Scientist: A phenylalanine sits right beside an arginine on one of this target's helices. What is the protein, and what binder do we start from?

Colleague: The target is a response regulator receiver domain protein from Prevotellaceae, possibly just one domain of it.

Target sequence: MKRNGGKLLFYTNTVDFRLVQIRDICVFLYDHEARVWTVIAAGCDRPLRLKRNVTKETLLKIDDSFVQVSQKHIININYLLEVRDNVCRFYPPFDKIDNVTVGRFFRRKLISRYNSL

Starting binder: DEARFILEQYRDIKEYFELMIRELPEDSDFYRRLRRRFRRYRRAVRRYFRRRGRADDDELERLVDEVMDEFDRIMMLMEEVEEELDREDRRRRR

The binder is a 94-residue minibinder that meets the target with its first and third helices. The structures are predicted, and every effect comes from comparing modelled interfaces, not from measurement. Each variant is compared with the baseline, the best design so far.

Scientist: Is M20I, in the binder's first helix, a favourable mutation for binding?

Colleague: It is predicted to be neutral. Methionine rests against the target's F105, that helical phenylalanine, and isoleucine does the same. Either hydrophobic side chain seems able to cover the ring, and the baseline keeps M20.

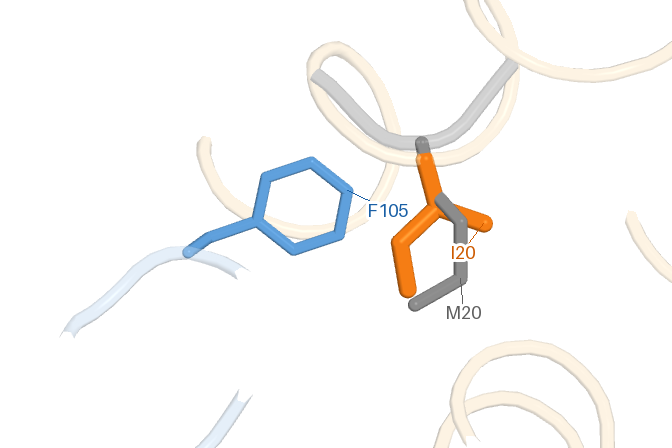
M20I beside the target's F105, with the old side chain in gray, the new one in orange and target residues in blue. These views use one predicted model apiece and draw its polar contacts as dashes; the discussion ignores those that don't recur across predictions.

Scientist: Would E82W, in the third helix, leave the binder binding any differently?

Colleague: Yes, far more weakly, by prediction. The glutamate lies against the target's G103 and R104 and hydrogen bonds to the R104 backbone. With tryptophan, the binder has no reliable modelled placement, so I can't describe new contacts. Possibly the large ring cannot fit so close to the target's main chain. E82 stays.

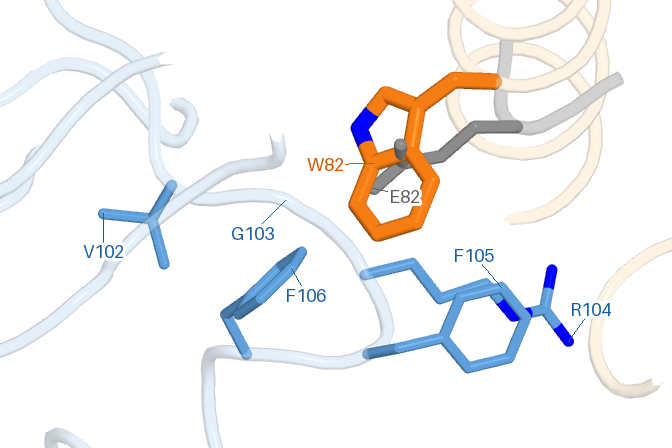
E82W with target residues V102, G103, R104, F105 and F106.

Scientist: Is the E79D variant a weaker or stronger partner for the target?

Colleague: Apparently neither, in the model. E79, in the third helix, forms a salt bridge with the target's K72, while the shorter aspartate hardly reaches that lysine. This suggests the bridge contributes little. The baseline is unchanged.

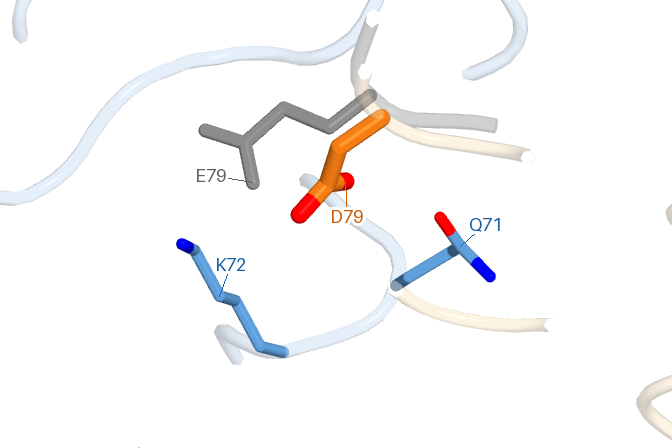
E79D with the target's Q71 and K72.

Scientist: Does F71G tighten or loosen the modelled complex?

Colleague: It tightens the modelled complex, and the variant becomes the baseline. The phenylalanine, in the third helix, leans on the target's Y30. Glycine makes no lasting contact, and the binder's M75 also loses its packing against the target's Q71. The contacts don't explain the gain, especially as glycine usually destabilises a helix.

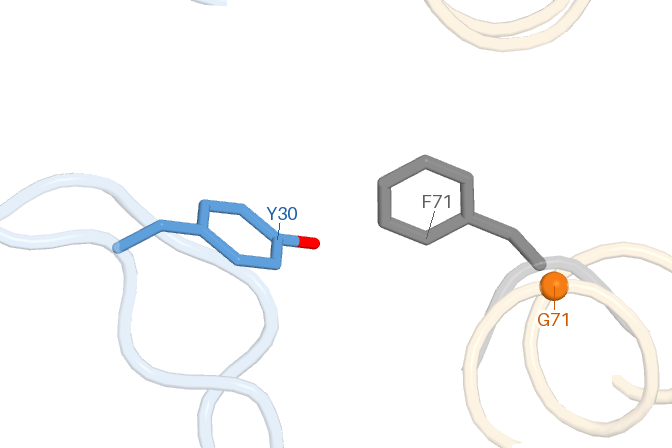
F71G with the target's Y30.

Scientist: Does L85E reduce how well the binder holds on?

Colleague: Yes, the predicted hold is greatly reduced. L85, late in the third helix, lies against the target's R104, and its backbone hydrogen bonds to that residue. Glutamate still touches R104, but the hydrogen bond is gone. An arginine has a hydrocarbon stem as well as a charged tip, and leucine may suit that stem better. L85 stays.

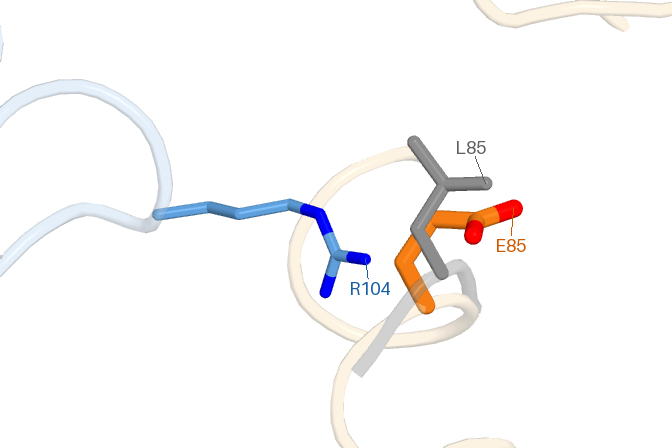
L85E with the target's R104.

Scientist: In what direction, if any, would M78N move binding?

Colleague: Upward, the prediction says. This third-helix methionine only grazes the target's Q71, whereas asparagine hydrogen bonds to it. Amides both donate and accept hydrogen bonds, so the pairing plausibly accounts for the gain. The binder's F5 also picks up contact with the target's Y30. The baseline is now F71G+M78N.

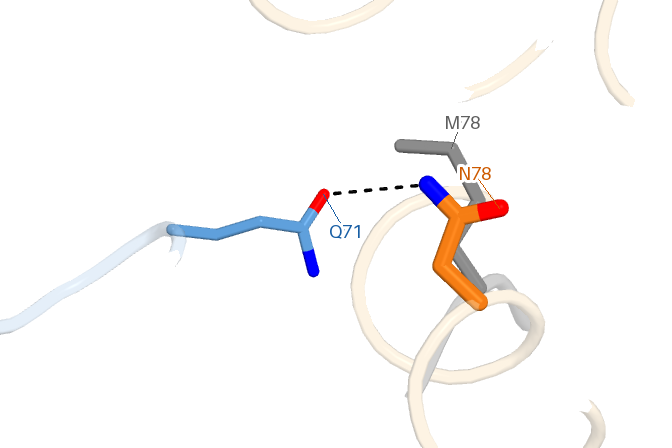
M78N with the target's Q71.

Scientist: Is M75L a favourable change?

Colleague: No, it is predicted to be unfavourable. Both side chains reach from the third helix to the target's H32 and Q71, though with leucine the binder's E82 loses touch with the target's G103. The local contacts offer no clear reason. Perhaps flexible, unbranched methionine fits the space better, and it stays.

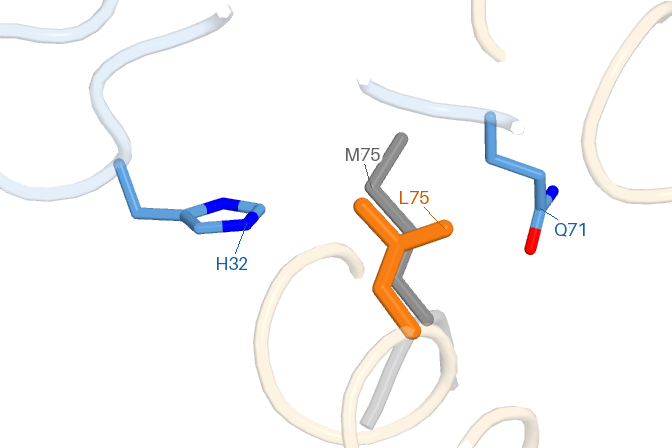
M75L with the target's H32 and Q71.

Scientist: On this baseline, would M20I make the binder bind any differently?

Colleague: No, essentially no differently in the model. Isoleucine again takes over methionine's contact with the target's F105. A hydrogen bond appears between the backbone of the binder's M75 and the target's Q71, without evident benefit. M20 remains.

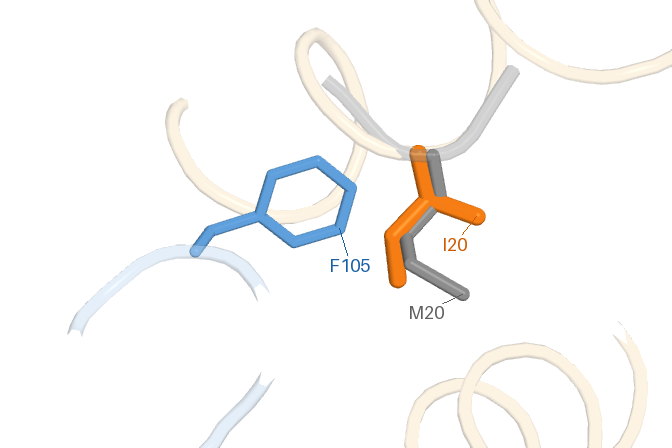
M20I with the target's F105.

Scientist: Does M76R make a weaker or stronger partner?

Colleague: Neither, as far as the prediction shows. Although it is next to M75 in the third helix, position 76 has no persistent contact with the target as methionine or arginine. The added charge presumably has nothing to act on, and the mutation isn't carried forward.

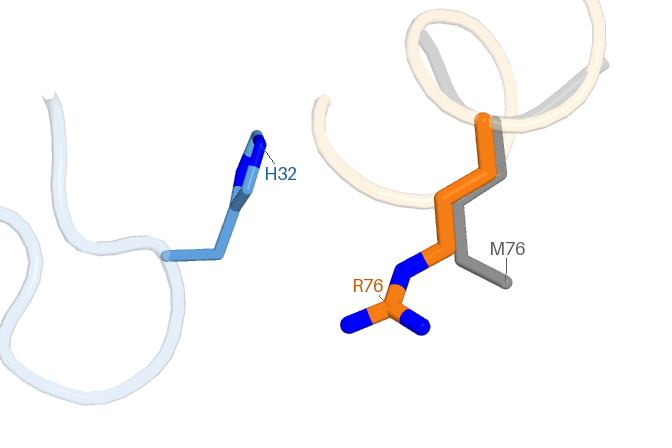
M76R with the target's H32.

Scientist: Does F5A tighten or loosen the complex?

Colleague: It loosens the modelled complex a great deal. Early in the first helix, F5 nestles against the target's Y30 and the loop residues N53, V54 and T55. Alanine reaches only N53. Elsewhere the binder's R11 and D72 gain salt bridges to the target's E57 and R35, respectively, and its M75 meets Y30. These apparently can't replace the broad surface the ring covers, so F5 stays.

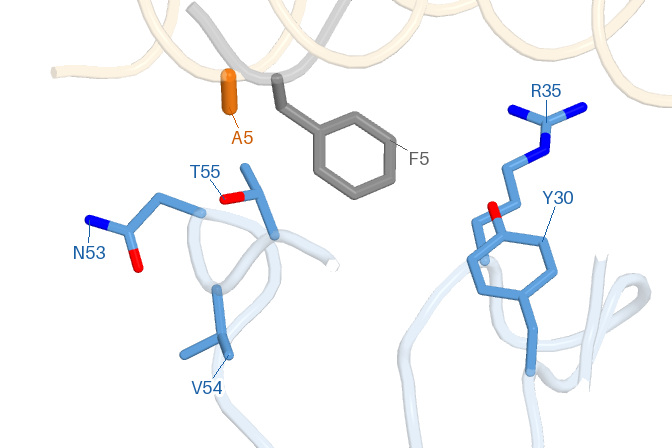
F5A with target residues Y30, R35, N53, V54 and T55.

Scientist: Does E2K reduce the binder's hold?

Colleague: Yes, sharply, according to the model. At the start of the first helix, E2 only brushes the target's N53, but lysine puts a positive charge near the target's R52. The binder's F5 loses its contacts with Y30 and N53, while its E79 gains packing against the target's K72. My inference is that repulsion unsettles this end of the helix, F5 included. We keep E2.

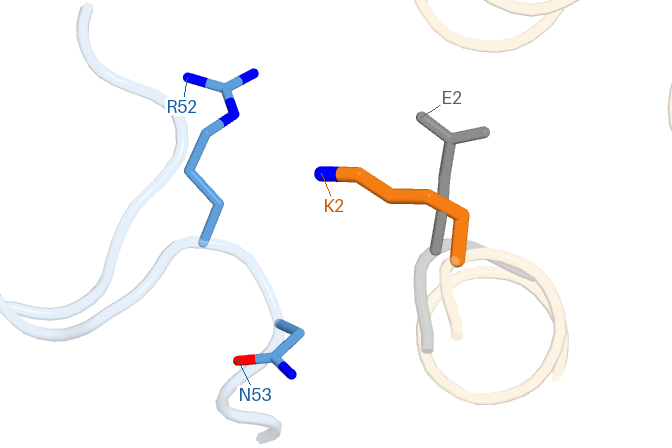
E2K with the target's R52 and N53.

Scientist: Which way, if any, would L19Y move binding?

Colleague: Downward, in the prediction. L19, in the first helix, sits against the target's F105. Tyrosine touches both F105 and R104, and the binder's E15 comes into contact with F105, but its M20 and E23 lose that ring. The larger side chain seems to displace its neighbours from their shared partner. L19 stays.

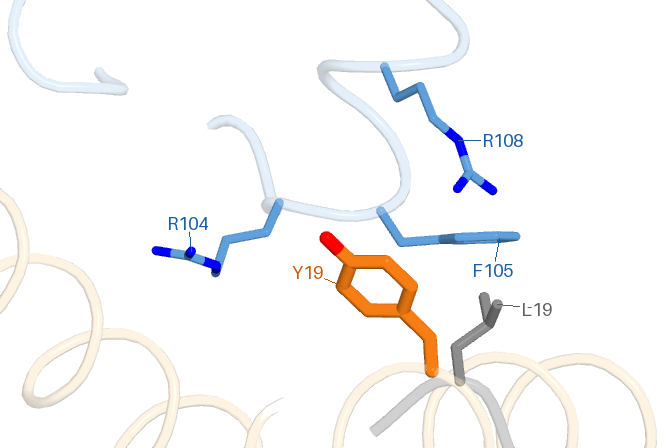
L19Y with the target's R104, F105 and R108.

Scientist: Is R4S favourable for binding?

Colleague: It is computed to be neither favourable nor harmful. Neither arginine nor serine keeps a regular contact with the target from this first-helix position. The binder's E82 slips off the target's G103, with no apparent cost. The baseline retains R4.

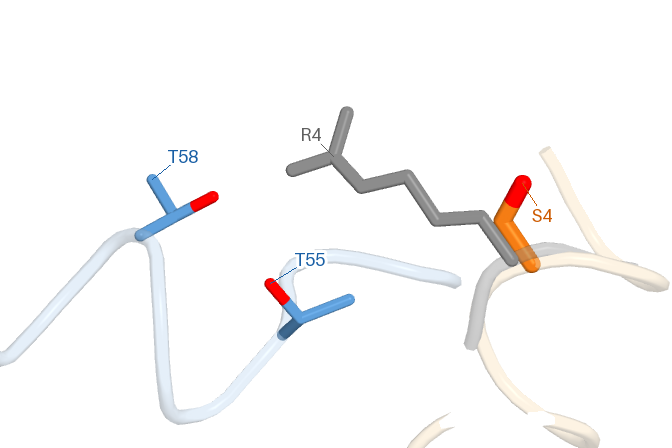
R4S with the target's T55 and T58.

Scientist: Would D86E leave binding any different?

Colleague: No, predicted binding is much the same. The binder's D86, in the third helix, forms a salt bridge with the target's R104 and a hydrogen bond with the target's N86. Glutamate preserves both, so there seems to be room for either length of acid. D86 remains.

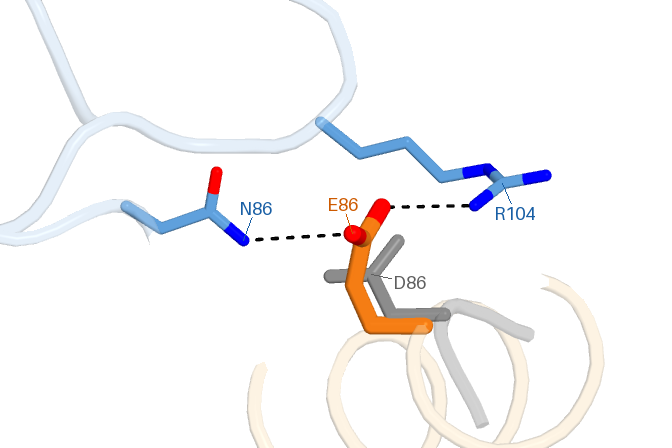
D86E with the target's N86 and R104.

Scientist: Is the E82S variant a weaker or stronger partner?

Colleague: Neither, it appears from the model. Serine gives up glutamate's packing against the target's G103 and R104 and its hydrogen bond to the R104 backbone, leaving only a faint touch on R104. The backbone of the binder's M75 gains a hydrogen bond to the target's Q71. Since serine is tolerated, tryptophan's trouble here was more likely its bulk than the missing glutamate. The baseline keeps E82.

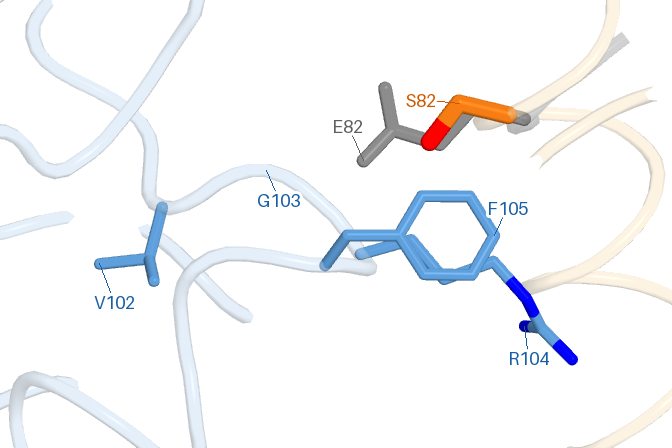
E82S with target residues V102, G103, R104 and F105.

Scientist: Does L85D tighten or loosen the complex?

Colleague: It loosens the predicted complex greatly. Aspartate trades leucine's packing against the target's R104 for a salt bridge, but the binder's D86 and D89 both lose their bridges to that arginine. The binder's F5 also parts from the target's N53. Both acids fare badly at position 85, probably because they remove a hydrophobic contact and crowd more negative charge around an arginine that already has partners. L85 stays.

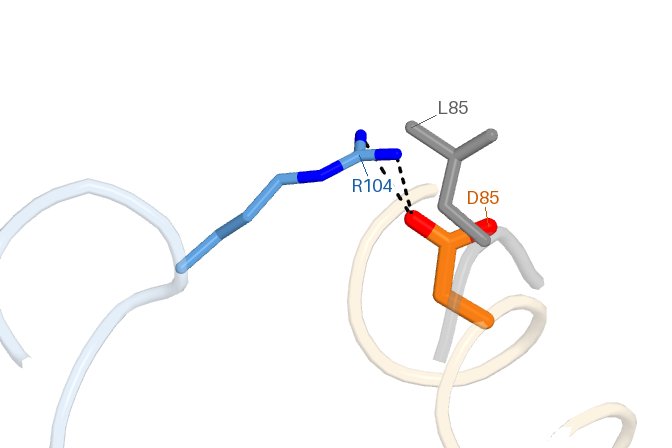
L85D with the target's R104.

Scientist: Does Y16L reduce how well the binder holds the target?

Colleague: No, the predicted hold becomes firmer, and the mutation joins the baseline. From the first helix, tyrosine touches the target's Q71, F105 and F106. Leucine keeps Q71 and F105 but gives up F106. Meanwhile the binder's E82 and L85 gain contact with F105, and its M75 backbone hydrogen bonds to Q71. The smaller side chain may let the third helix close in around F105.

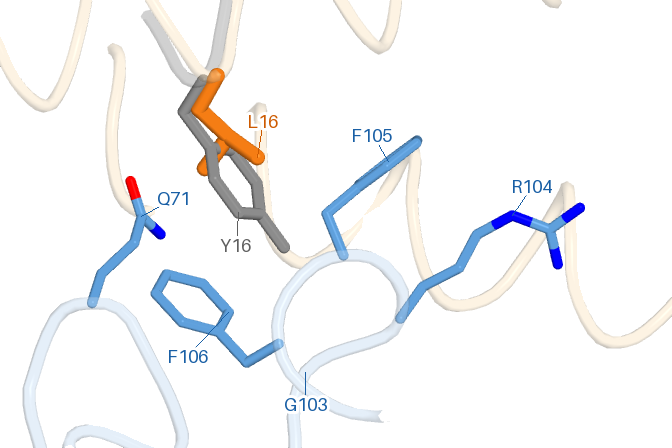
Y16L with target residues Q71, G103, R104, F105 and F106.

Scientist: Which design comes out best overall?

Colleague: Y16L+F71G+M78N. It is predicted to bind far better than the starting binder, and its interface is modelled with confidence, though real binding is unknown.

Final binder: DEARFILEQYRDIKELFELMIRELPEDSDFYRRLRRRFRRYRRAVRRYFRRRGRADDDELERLVDEVMDEGDRIMMLNEEVEEELDREDRRRRR

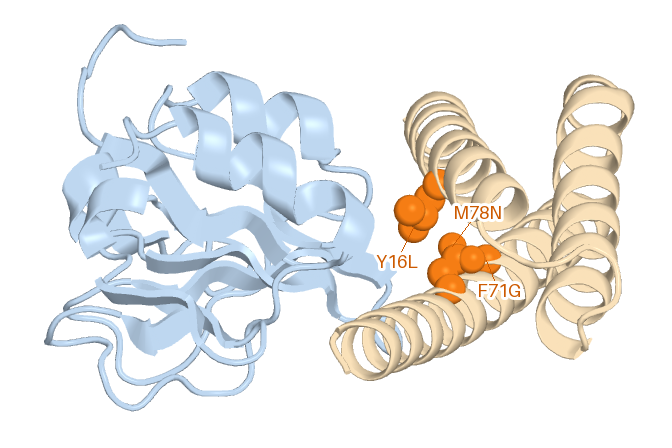
The whole final complex, with the target in pale blue, the binder in pale orange and the side chains that differ from the start as orange spheres.

Scientist: So what does this target want from a binder?

Colleague: The predictions favour aliphatic side chains around the target's F105: leucine at binder positions 16, 19 and 85, and methionine or isoleucine at 20. At the other end, they favour the large ring of the binder's F5 against the target's Y30 and N53 to T55. In between, asparagine at 78 pairs with the target's Q71, methionine suits 75 better than leucine, and glycine beats phenylalanine at 71 for reasons that remain unclear.

The binder's E23, D86 and D89 meet the charge of the target's R104, and either acid serves at 86. Its E8 and D12 engage the target's T55 and K56, and its D65 and D69 pair with the target's R35, though these positions were not varied. Binder positions 4, 76 and 79 tolerate the changes tried.

The predictions argue against tyrosine at 16 or 19, tryptophan at 82, an acid at 85, shrinking F5 to alanine, and a positive charge at position 2 near the target's R52.